The target is a MoaD family protein from Archaeoglobaceae, possibly one domain of it. The site considered here is a patch of helices and loops that mixes hydrophobic and charged side chains.

Target sequence: MIKVKFPSVFTQITKERKVEVENVKTVKELLDKLFERYPQLKERLIKDGEVTPFINIFVNGEDIRHLKGLDTELKDGDEVTFIPAISGG

The binder, a nanobody, starts as: QVQLVESGGGLVQPGGSLRLSCAASGSDISYHPMGWYRQAPGKQRELVAHIATWNPPKYADSVKGRFTISRDNAKNTVYLQMNSLKPEDTAVYYCNEERLVPVPGGPGTYKRYHSWGQGTQVTVSS

The predicted pose of the binder on its target:
Amino acid sequence: MIKVKFPSVFTQITKERKVEVENVKTVKELLDKLFERYPQLKERLIKDGEVTPFINIFVNGEDIRHLKGLDTELKDGDEVTFIPAISGG
Amino acid sequence: QVQLVESGGGLVQPGGSLRLSCAASGSDISYHPMGWYRQAPGKQRELVAHIATWNPPKYADSVKGRFTISRDNAKNTVYLQMNSLKPEDTAVYYCNEERLVPVPGGPGTYKRYHSWGQGTQVTVSS
Repeated sequence: MIKVKFPSVFTQITKERKVEVENVKTVKELLDKLFERYPQLKERLIKDGEVTPFINIFVNGEDIRHLKGLDTELKDGDEVTFIPAISGG
Repeated sequence: QVQLVESGGGLVQPGGSLRLSCAASGSDISYHPMGWYRQAPGKQRELVAHIATWNPPKYADSVKGRFTISRDNAKNTVYLQMNSLKPEDTAVYYCNEERLVPVPGGPGTYKRYHSWGQGTQVTVSS
């Protein structure tokens, strides 16, 4: 079981702030399952076929960019959090 | 700093094959759309092939069925397999990385940037 926490801006799509996902080994697989369950979430997270710069993805409090990115491995009980990025300019 | 280094170009006879490689550093290609462009003398640079994680590969009509773009995220490298080469394919081939950068101006406001390699020459001649 992977625990997923959504920011409030996603609740119109997910109807929940927290969900659990099974049978995923990587962040990429988790995202694919979330997009199957919530197709409108894909439209919010994916721009030009890649993860938008407006959302950061954390595994157990660590930004996946400091891990293996989309190939970051997930273990039972891990927590994945989506956090809006601060607008930079 | 993003750096893209192309290799694999050369002189080849019509009908031949080449495989181009683009090694990226300073970025993770799994977060960025990647592409191959080409520019022949006296012509504008044109898209040849494009790939992204959640988009299927896209090709220019002139290369469809002959060229294949692929990527190896573990090696941070993008490839262009070029088969059945024609004299019309003669050009400098450039690797491209697209990057979206958030900018002030409200939710979902961004600027698209391109990073380019120095290019690799492909010459198809008998």

All poses and outcomes below are a computer's predictions, and none comes from an experiment. Numbering runs sequentially along each chain, without an antibody scheme. Substitutions are always in the binder, and each mutant is made from and compared with the best design so far, the incumbent.

In the starting design, the binder's CDR2 residue Trp54 sits among target Leu31, Phe35, Ile46, Val51 and Leu70, and hydrogen-bonds to target Asp32 and Gly49.

What does Asn55Ser/Glu98Arg do? Asn55 in CDR2 grazes target Asp48 and Gly49, and Glu98 in CDR3 lies near the like charge of that Asp48.

Result: The pair is predicted to be neutral, so the start remains the incumbent. Arg98 gains a salt bridge to target Glu50 and a hydrogen bond to target Asp48's backbone, but binder Thr53 loses its bonds to Glu50. Gains and losses may cancel.

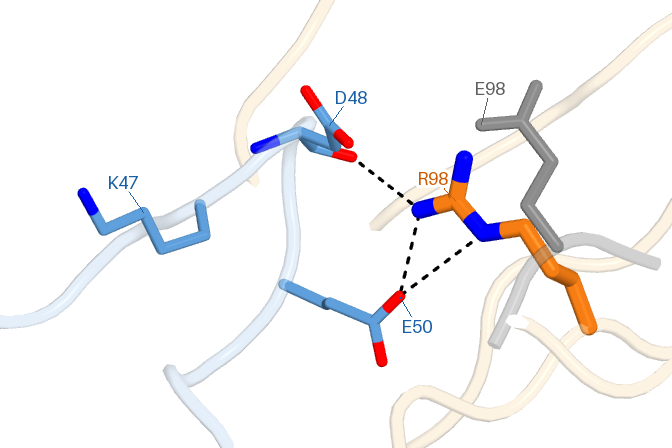
Glu98Arg near target Lys47, Asp48 and Glu50, with the old side chain gray, the new one orange and target residues blue. These views use one predicted model apiece and draw its polar contacts as dashes; the text goes by what most predictions agree on, which may be fewer bonds.

How does Ile29Phe/Thr53Ser/Asn55His fare? Ile29 in CDR1 and Asn55 make only glancing contacts, while Thr53 packs against target Lys28 and hydrogen-bonds to target Gly49 and Glu50.

Result: Predicted binding is greatly reduced. No reliable pose emerges, so the cause cannot be traced.

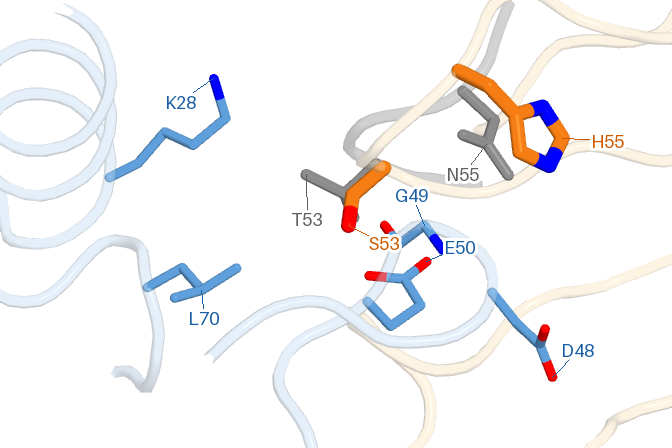
Thr53Ser and Asn55His, overlaid on the earlier pose, with target Lys28, Gly49 and Glu50.

What about Thr53Ile/Tyr110Pro? The first removes a hydroxyl beside target Glu50. Tyr110 in CDR3 hydrogen-bonds to target Lys47 and lies against target Phe54.

Result: The pair is predicted to be severely damaging, and the pose is uncertain. Losing polar contacts on two loops at once may be responsible.

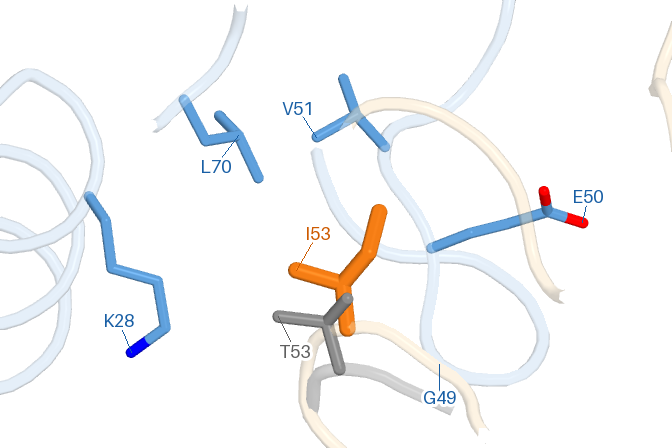
Thr53Ile with target Lys28, Gly49, Glu50 and Leu70.

What follows from Asp28Asn/Asn55Ser/Val101Ile? Asp28 in CDR1 skims target Gly69, Asn55 skims target Asp48 and Gly49, and Val101 in CDR3 has no stable contact.

Result: The mutant is predicted to be beneficial and becomes the incumbent. Asn28 packs against target Lys68 and bonds to its backbone, while binder Ser30, Tyr31 and Thr53 gain contacts with target Leu70. Closer seating of CDR1 may help, though no substitution can be credited alone.

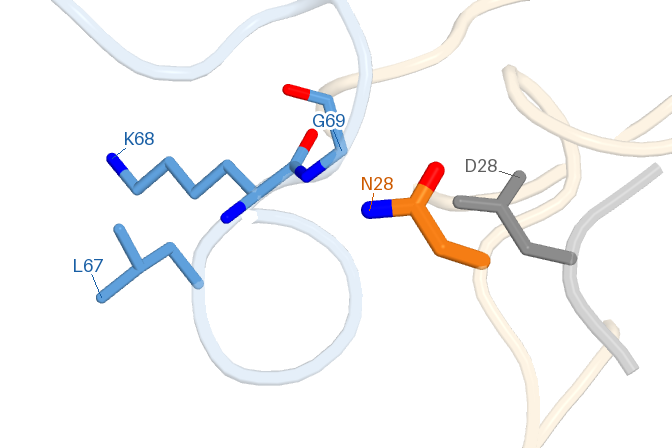
Asp28Asn with target Leu67, Lys68 and Gly69.

What does Thr53Ile do by itself? Thr53 now rests on target Lys28 and Leu70 and still bonds to target Gly49 and Glu50.

Result: It is predicted to be deleterious, with no dependable pose. In this setting, the threonine's bonding to target Glu50 probably matters.

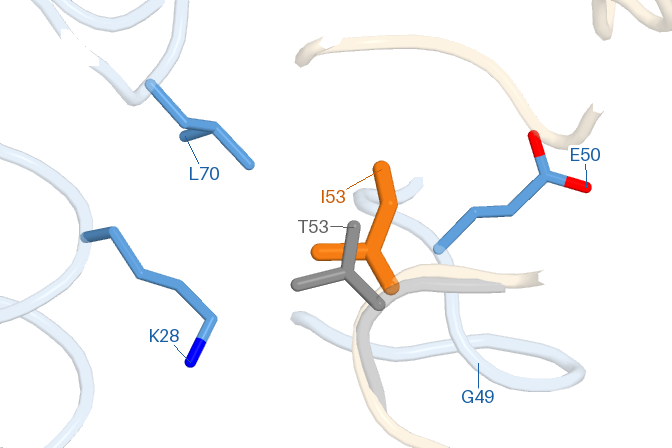
Thr53Ile among target Lys28, Gly49, Glu50 and Leu70.

And Thr53Ile/Leu100Gly/Val103Gly? Thr53 has the same partners, while in CDR3 Leu100 packs against target Pro53 and Val103 has no lasting contact.

Result: Predicted binding is improved, making this the incumbent. The binder adopts a different pose, in which Ile53 keeps the contact with target Lys28 and the backbone bond to target Gly49. Since isoleucine alone was unfavorable, the glycines probably let CDR3 rearrange into a fit that accommodates it.

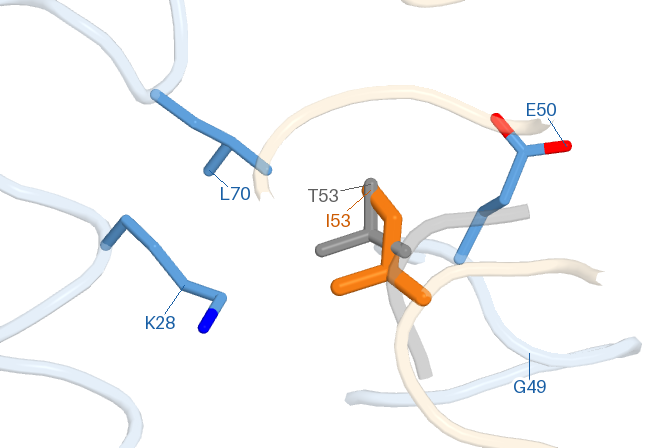
Thr53Ile beside target Lys28, Gly49, Glu50 and Leu70.

What happens with Ile53Ser/Gly103Val? Ile53 contacts target Lys28 and Gly49, and Gly103 brushes target Pro53 and Arg65.

Result: This mutant is less likely to bind, by the model. Ser53 bonds to target Glu50, but the pose shifts and binder Tyr31 leaves target Thr26 and Lys28. The regained bonds apparently do not make up for that move.

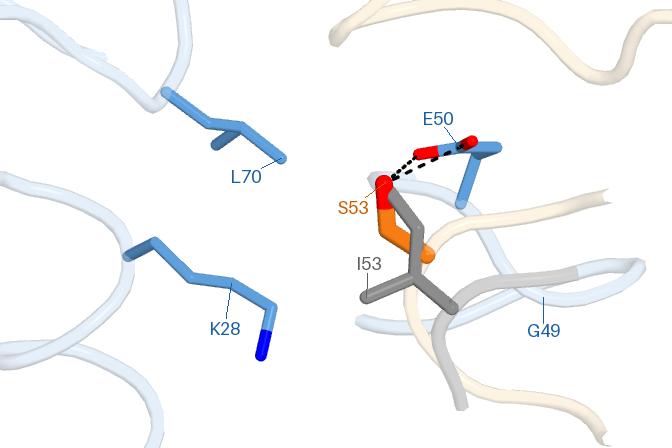
Ile53Ser with target Lys28, Gly49, Glu50 and Leu70.

How does Tyr31Phe/Arg112Lys compare? Tyr31 in CDR1 hydrogen-bonds to target Thr26 and packs against target Lys28, Leu70 and Asp71. Arg112 in CDR3 forms a salt bridge with target Glu50.

Result: The pair is predicted to be strongly deleterious, and the binder cannot be placed with confidence. Phenylalanine lacks the hydroxyl and lysine offers fewer bonding geometries, so either could be responsible.

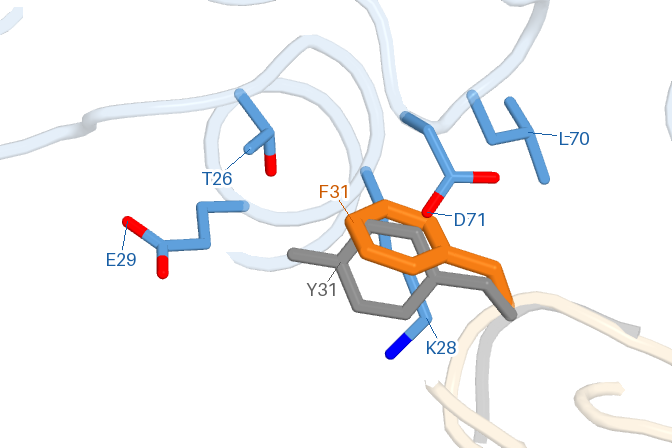
Tyr31Phe, overlaid on the earlier pose, with target Thr26, Lys28, Leu70 and Asp71.

What is the effect of Tyr110Pro/His114Asn? Tyr110 now lies against target Arg65, and His114 in CDR3 has no steady partner.

Result: The pair is predicted to be advantageous and is carried forward. Pro110 packs against target Arg65 and His66, binder Pro102 gains target Glu50, and Asn114 makes no stable contact. Proline may brace the loop, and in this pose it costs no hydrogen bond to target Lys47.

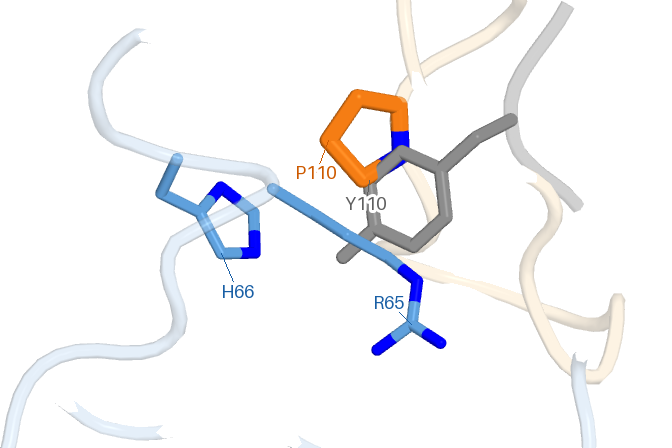
Tyr110Pro with target Arg65 and His66.

What about Ser30Gly/Tyr31Asn/Pro104Ala? Tyr31 is bonded to target Thr26, whereas Ser30 only grazes target Lys28 and Pro104 only grazes target Pro53 and Arg65.

Result: Predicted binding is sharply reduced. Asn31 bonds to target Asp71 but loses target Thr26 and Leu70, and binder Pro102 leaves target Pro53. The small amide probably cannot span the surface the ring covered.

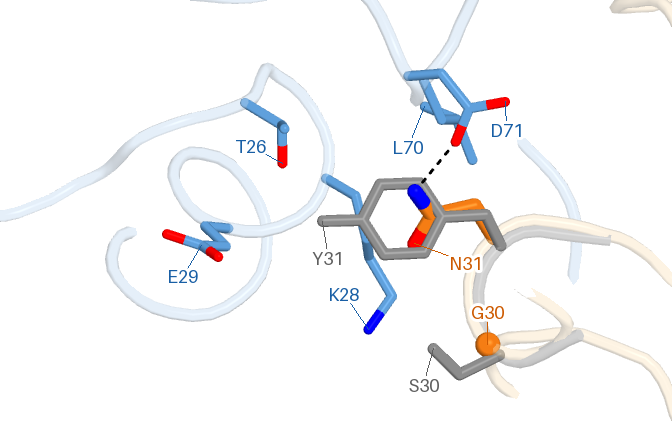
Tyr31Asn and Ser30Gly with target Thr26, Lys28, Leu70 and Asp71.

What does Ser30Gly/Gly100Asp do? Ser30 lightly touches target Lys28, and Gly100 lightly touches target Glu50.

Result: The mutant is far less likely to bind, by the model, and has no reliable pose. Aspartate may repel target Glu50 or restrict the loop, though Ser30Gly could contribute.

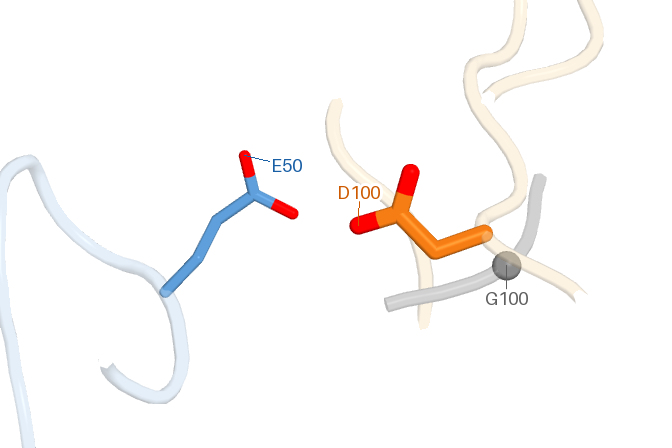
Gly100Asp, overlaid on the earlier pose, with target Glu50.

How does Ile53Thr/Ile101Glu/Gly103Val fare? Ile53 bonds through its backbone to target Gly49, Ile101 packs against target Ile64 and Arg65, and Gly103 skims target Pro53 and Arg65.

Result: The set is predicted to be very damaging. The pose changes, and although Thr53 recovers its bonds to target Glu50, Glu101 and Val103 hardly reach the target. Lost CDR3 packing is a plausible cause.

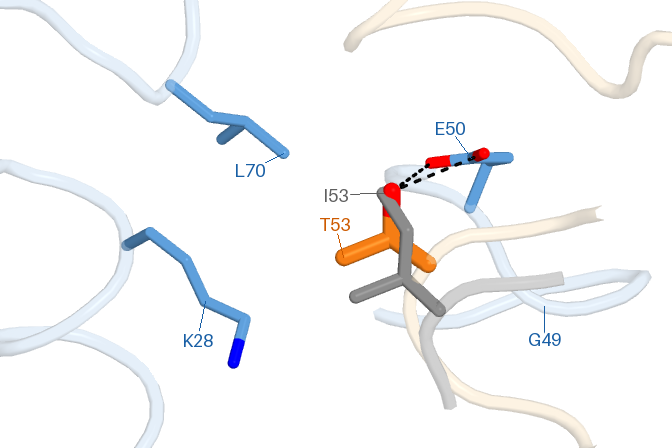
Ile53Thr with target Lys28, Gly49, Glu50 and Leu70.

What follows from Tyr31Asn/Ala52Asn/Arg112Tyr? Tyr31 covers target Thr26 and Leu70, Ala52 in CDR2 sits against target Gly49, and Arg112 pairs with target Glu50.

Result: Predicted binding is much reduced, with no settled pose. The lost ring, the lost salt bridge and crowding at binder position 52 are all candidates.

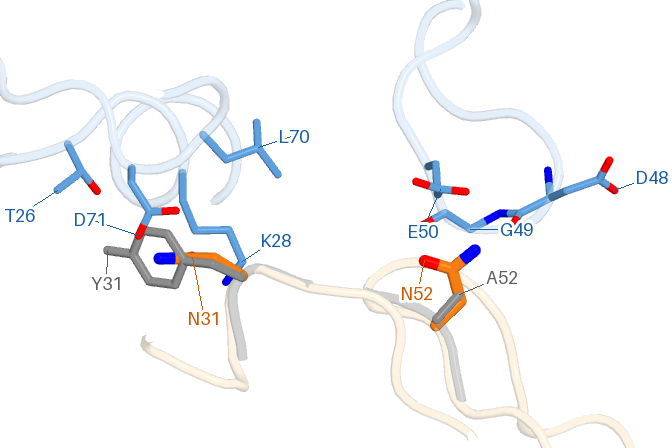
Tyr31Asn and Ala52Asn, overlaid on the earlier pose, with target Thr26, Gly49, Leu70 and Asp71.

What does Ile101Val do alone? It trims one carbon from a side chain that lies against target Ile64 and Arg65.

Result: Predicted binding is essentially unchanged, and the incumbent keeps Ile101. Val101 packs against target Arg65 and Gly69, so either branched hydrophobe seems adequate.

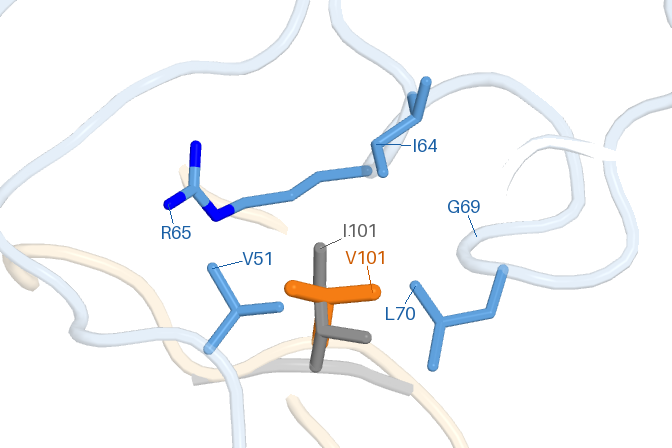
Ile101Val with target Ile64, Arg65, Gly69 and Leu70.

And Ile101Val/Pro102Ser/Gly103Thr? Between Ile101 on target Ile64 and the lightly touching Gly103, Pro102 packs against target Glu50 and Pro53 and bonds through its backbone to target Arg65.

Result: The set is predicted to be highly deleterious. Ser102 keeps only target Pro53, Thr103 meets target Arg65, and binder His32 loses its bond to target Asp71. Valine alone was tolerated, which points to the proline, the glycine or both as shaping this turn.

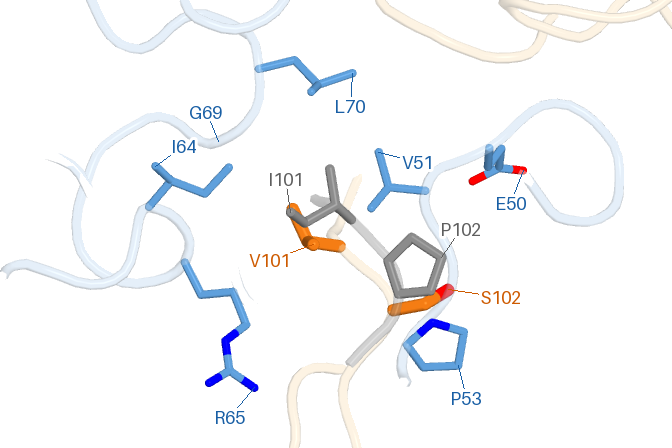
Pro102Ser and Ile101Val with target Glu50, Pro53, Ile64 and Arg65.

What happens with Tyr31Gln/Trp54Leu? Tyr31 bonds to target Thr26, and Trp54 fills the pocket around target Phe35 while bonding to target Asp32.

Result: Binding is far less likely, by the model, and no trustworthy pose is found. Leucine would fill less of the pocket and lacks the indole NH, but the loss of Tyr31 may matter too.

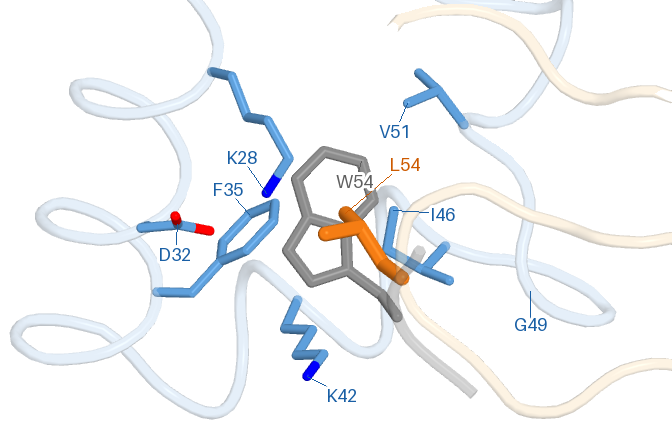
Trp54Leu with target Asp32, Phe35, Ile46 and Val51.

How does Tyr31Phe/Pro102Gly/Pro110Ile compare? Tyr31 bonds to target Thr26, Pro102 lies on target Glu50 and Pro53, and Pro110 lies on target Arg65 and His66.

Result: The mutant is predicted to be severely damaging, and its placement is uncertain. Removing both prolines may loosen CDR3, on top of the missing tyrosine hydroxyl.

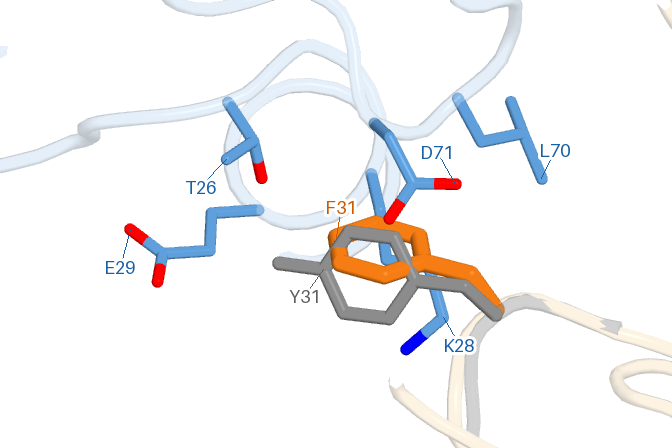
Tyr31Phe, overlaid on the earlier pose, with target Thr26, Lys28, Leu70 and Asp71.

What about Trp54Arg/Ile101Thr/Gly108Arg? Trp54 occupies the pocket, Ile101 contacts target Ile64 and Arg65, and Gly108 in CDR3 bonds through its backbone to target His66.

Result: Predicted binding is greatly reduced, without a reliable pose. Burying a charge in a largely hydrophobic pocket is probably costly, although the other substitutions may share the blame.

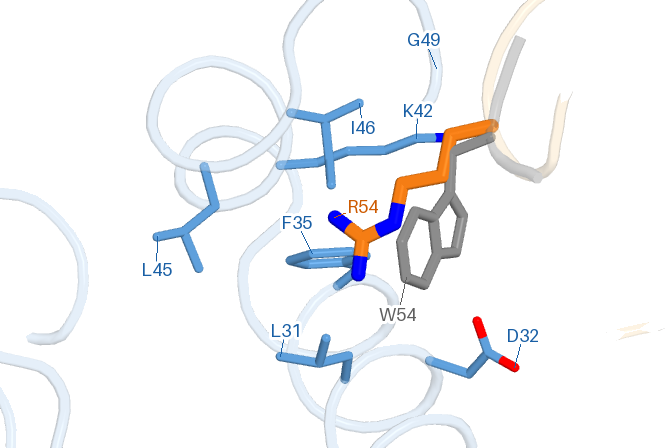
Trp54Arg, overlaid on the earlier pose, with target Leu31, Asp32, Phe35 and Ile46.

What does Glu98Arg do by itself? In the current pose, Glu98 lies close to the like charge of target Glu50.

Result: It is predicted to be beneficial and is kept. Arg98 makes no stable contact, while binder Ile101 gains packing against target Leu70. Relief of repulsion is the likely reason, and its value seems to depend on context, since the earlier mutant containing this substitution was neutral.

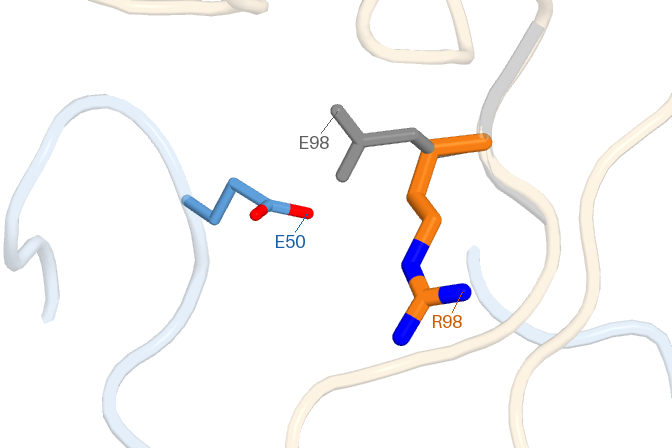
Glu98Arg near target Glu50.

That mutant is the overall best, with a confidently modelled interface and predicted binding far better than the start's. It carries Asp28Asn/Thr53Ile/Asn55Ser/Glu98Arg/Leu100Gly/Val101Ile/Val103Gly/Tyr110Pro/His114Asn.

Final sequence: QVQLVESGGGLVQPGGSLRLSCAASGSNISYHPMGWYRQAPGKQRELVAHIAIWSPPKYADSVKGRFTISRDNAKNTVYLQMNSLKPEDTAVYYCNERRGIPGPGGPGTPKRYNSWGQGTQVTVSS

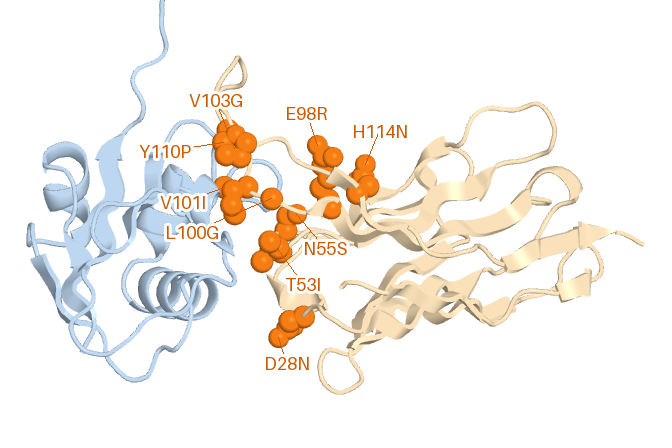
The final complex, with the target pale blue, the binder pale orange and side chains that differ from the start as orange spheres.

The predictions favor a binder with tryptophan at 54, filling the pocket of target Leu31, Phe35, Ile46, Val51 and Leu70 and bonding to target Asp32. They also favor tyrosine at 31, reaching target Thr26. Every mutant replacing either fared much worse, though each had other substitutions too.

Around target Ile64, Arg65 and His66, the favored CDR3 has a branched hydrophobe at 101, prolines at 102 and 110, and glycines at 100 and 103. Binder position 53 keeps a backbone bond to target Gly49, and isoleucine is favored there only alongside those glycines. The acidic target loop suits positive partners, with binder Lys58 pairing with target Asp48 and binder Arg112 with target Glu50. The predictions argue against acidic side chains near that Glu50, smaller or charged residues in the tryptophan pocket, and bulk at the CDR3 glycines.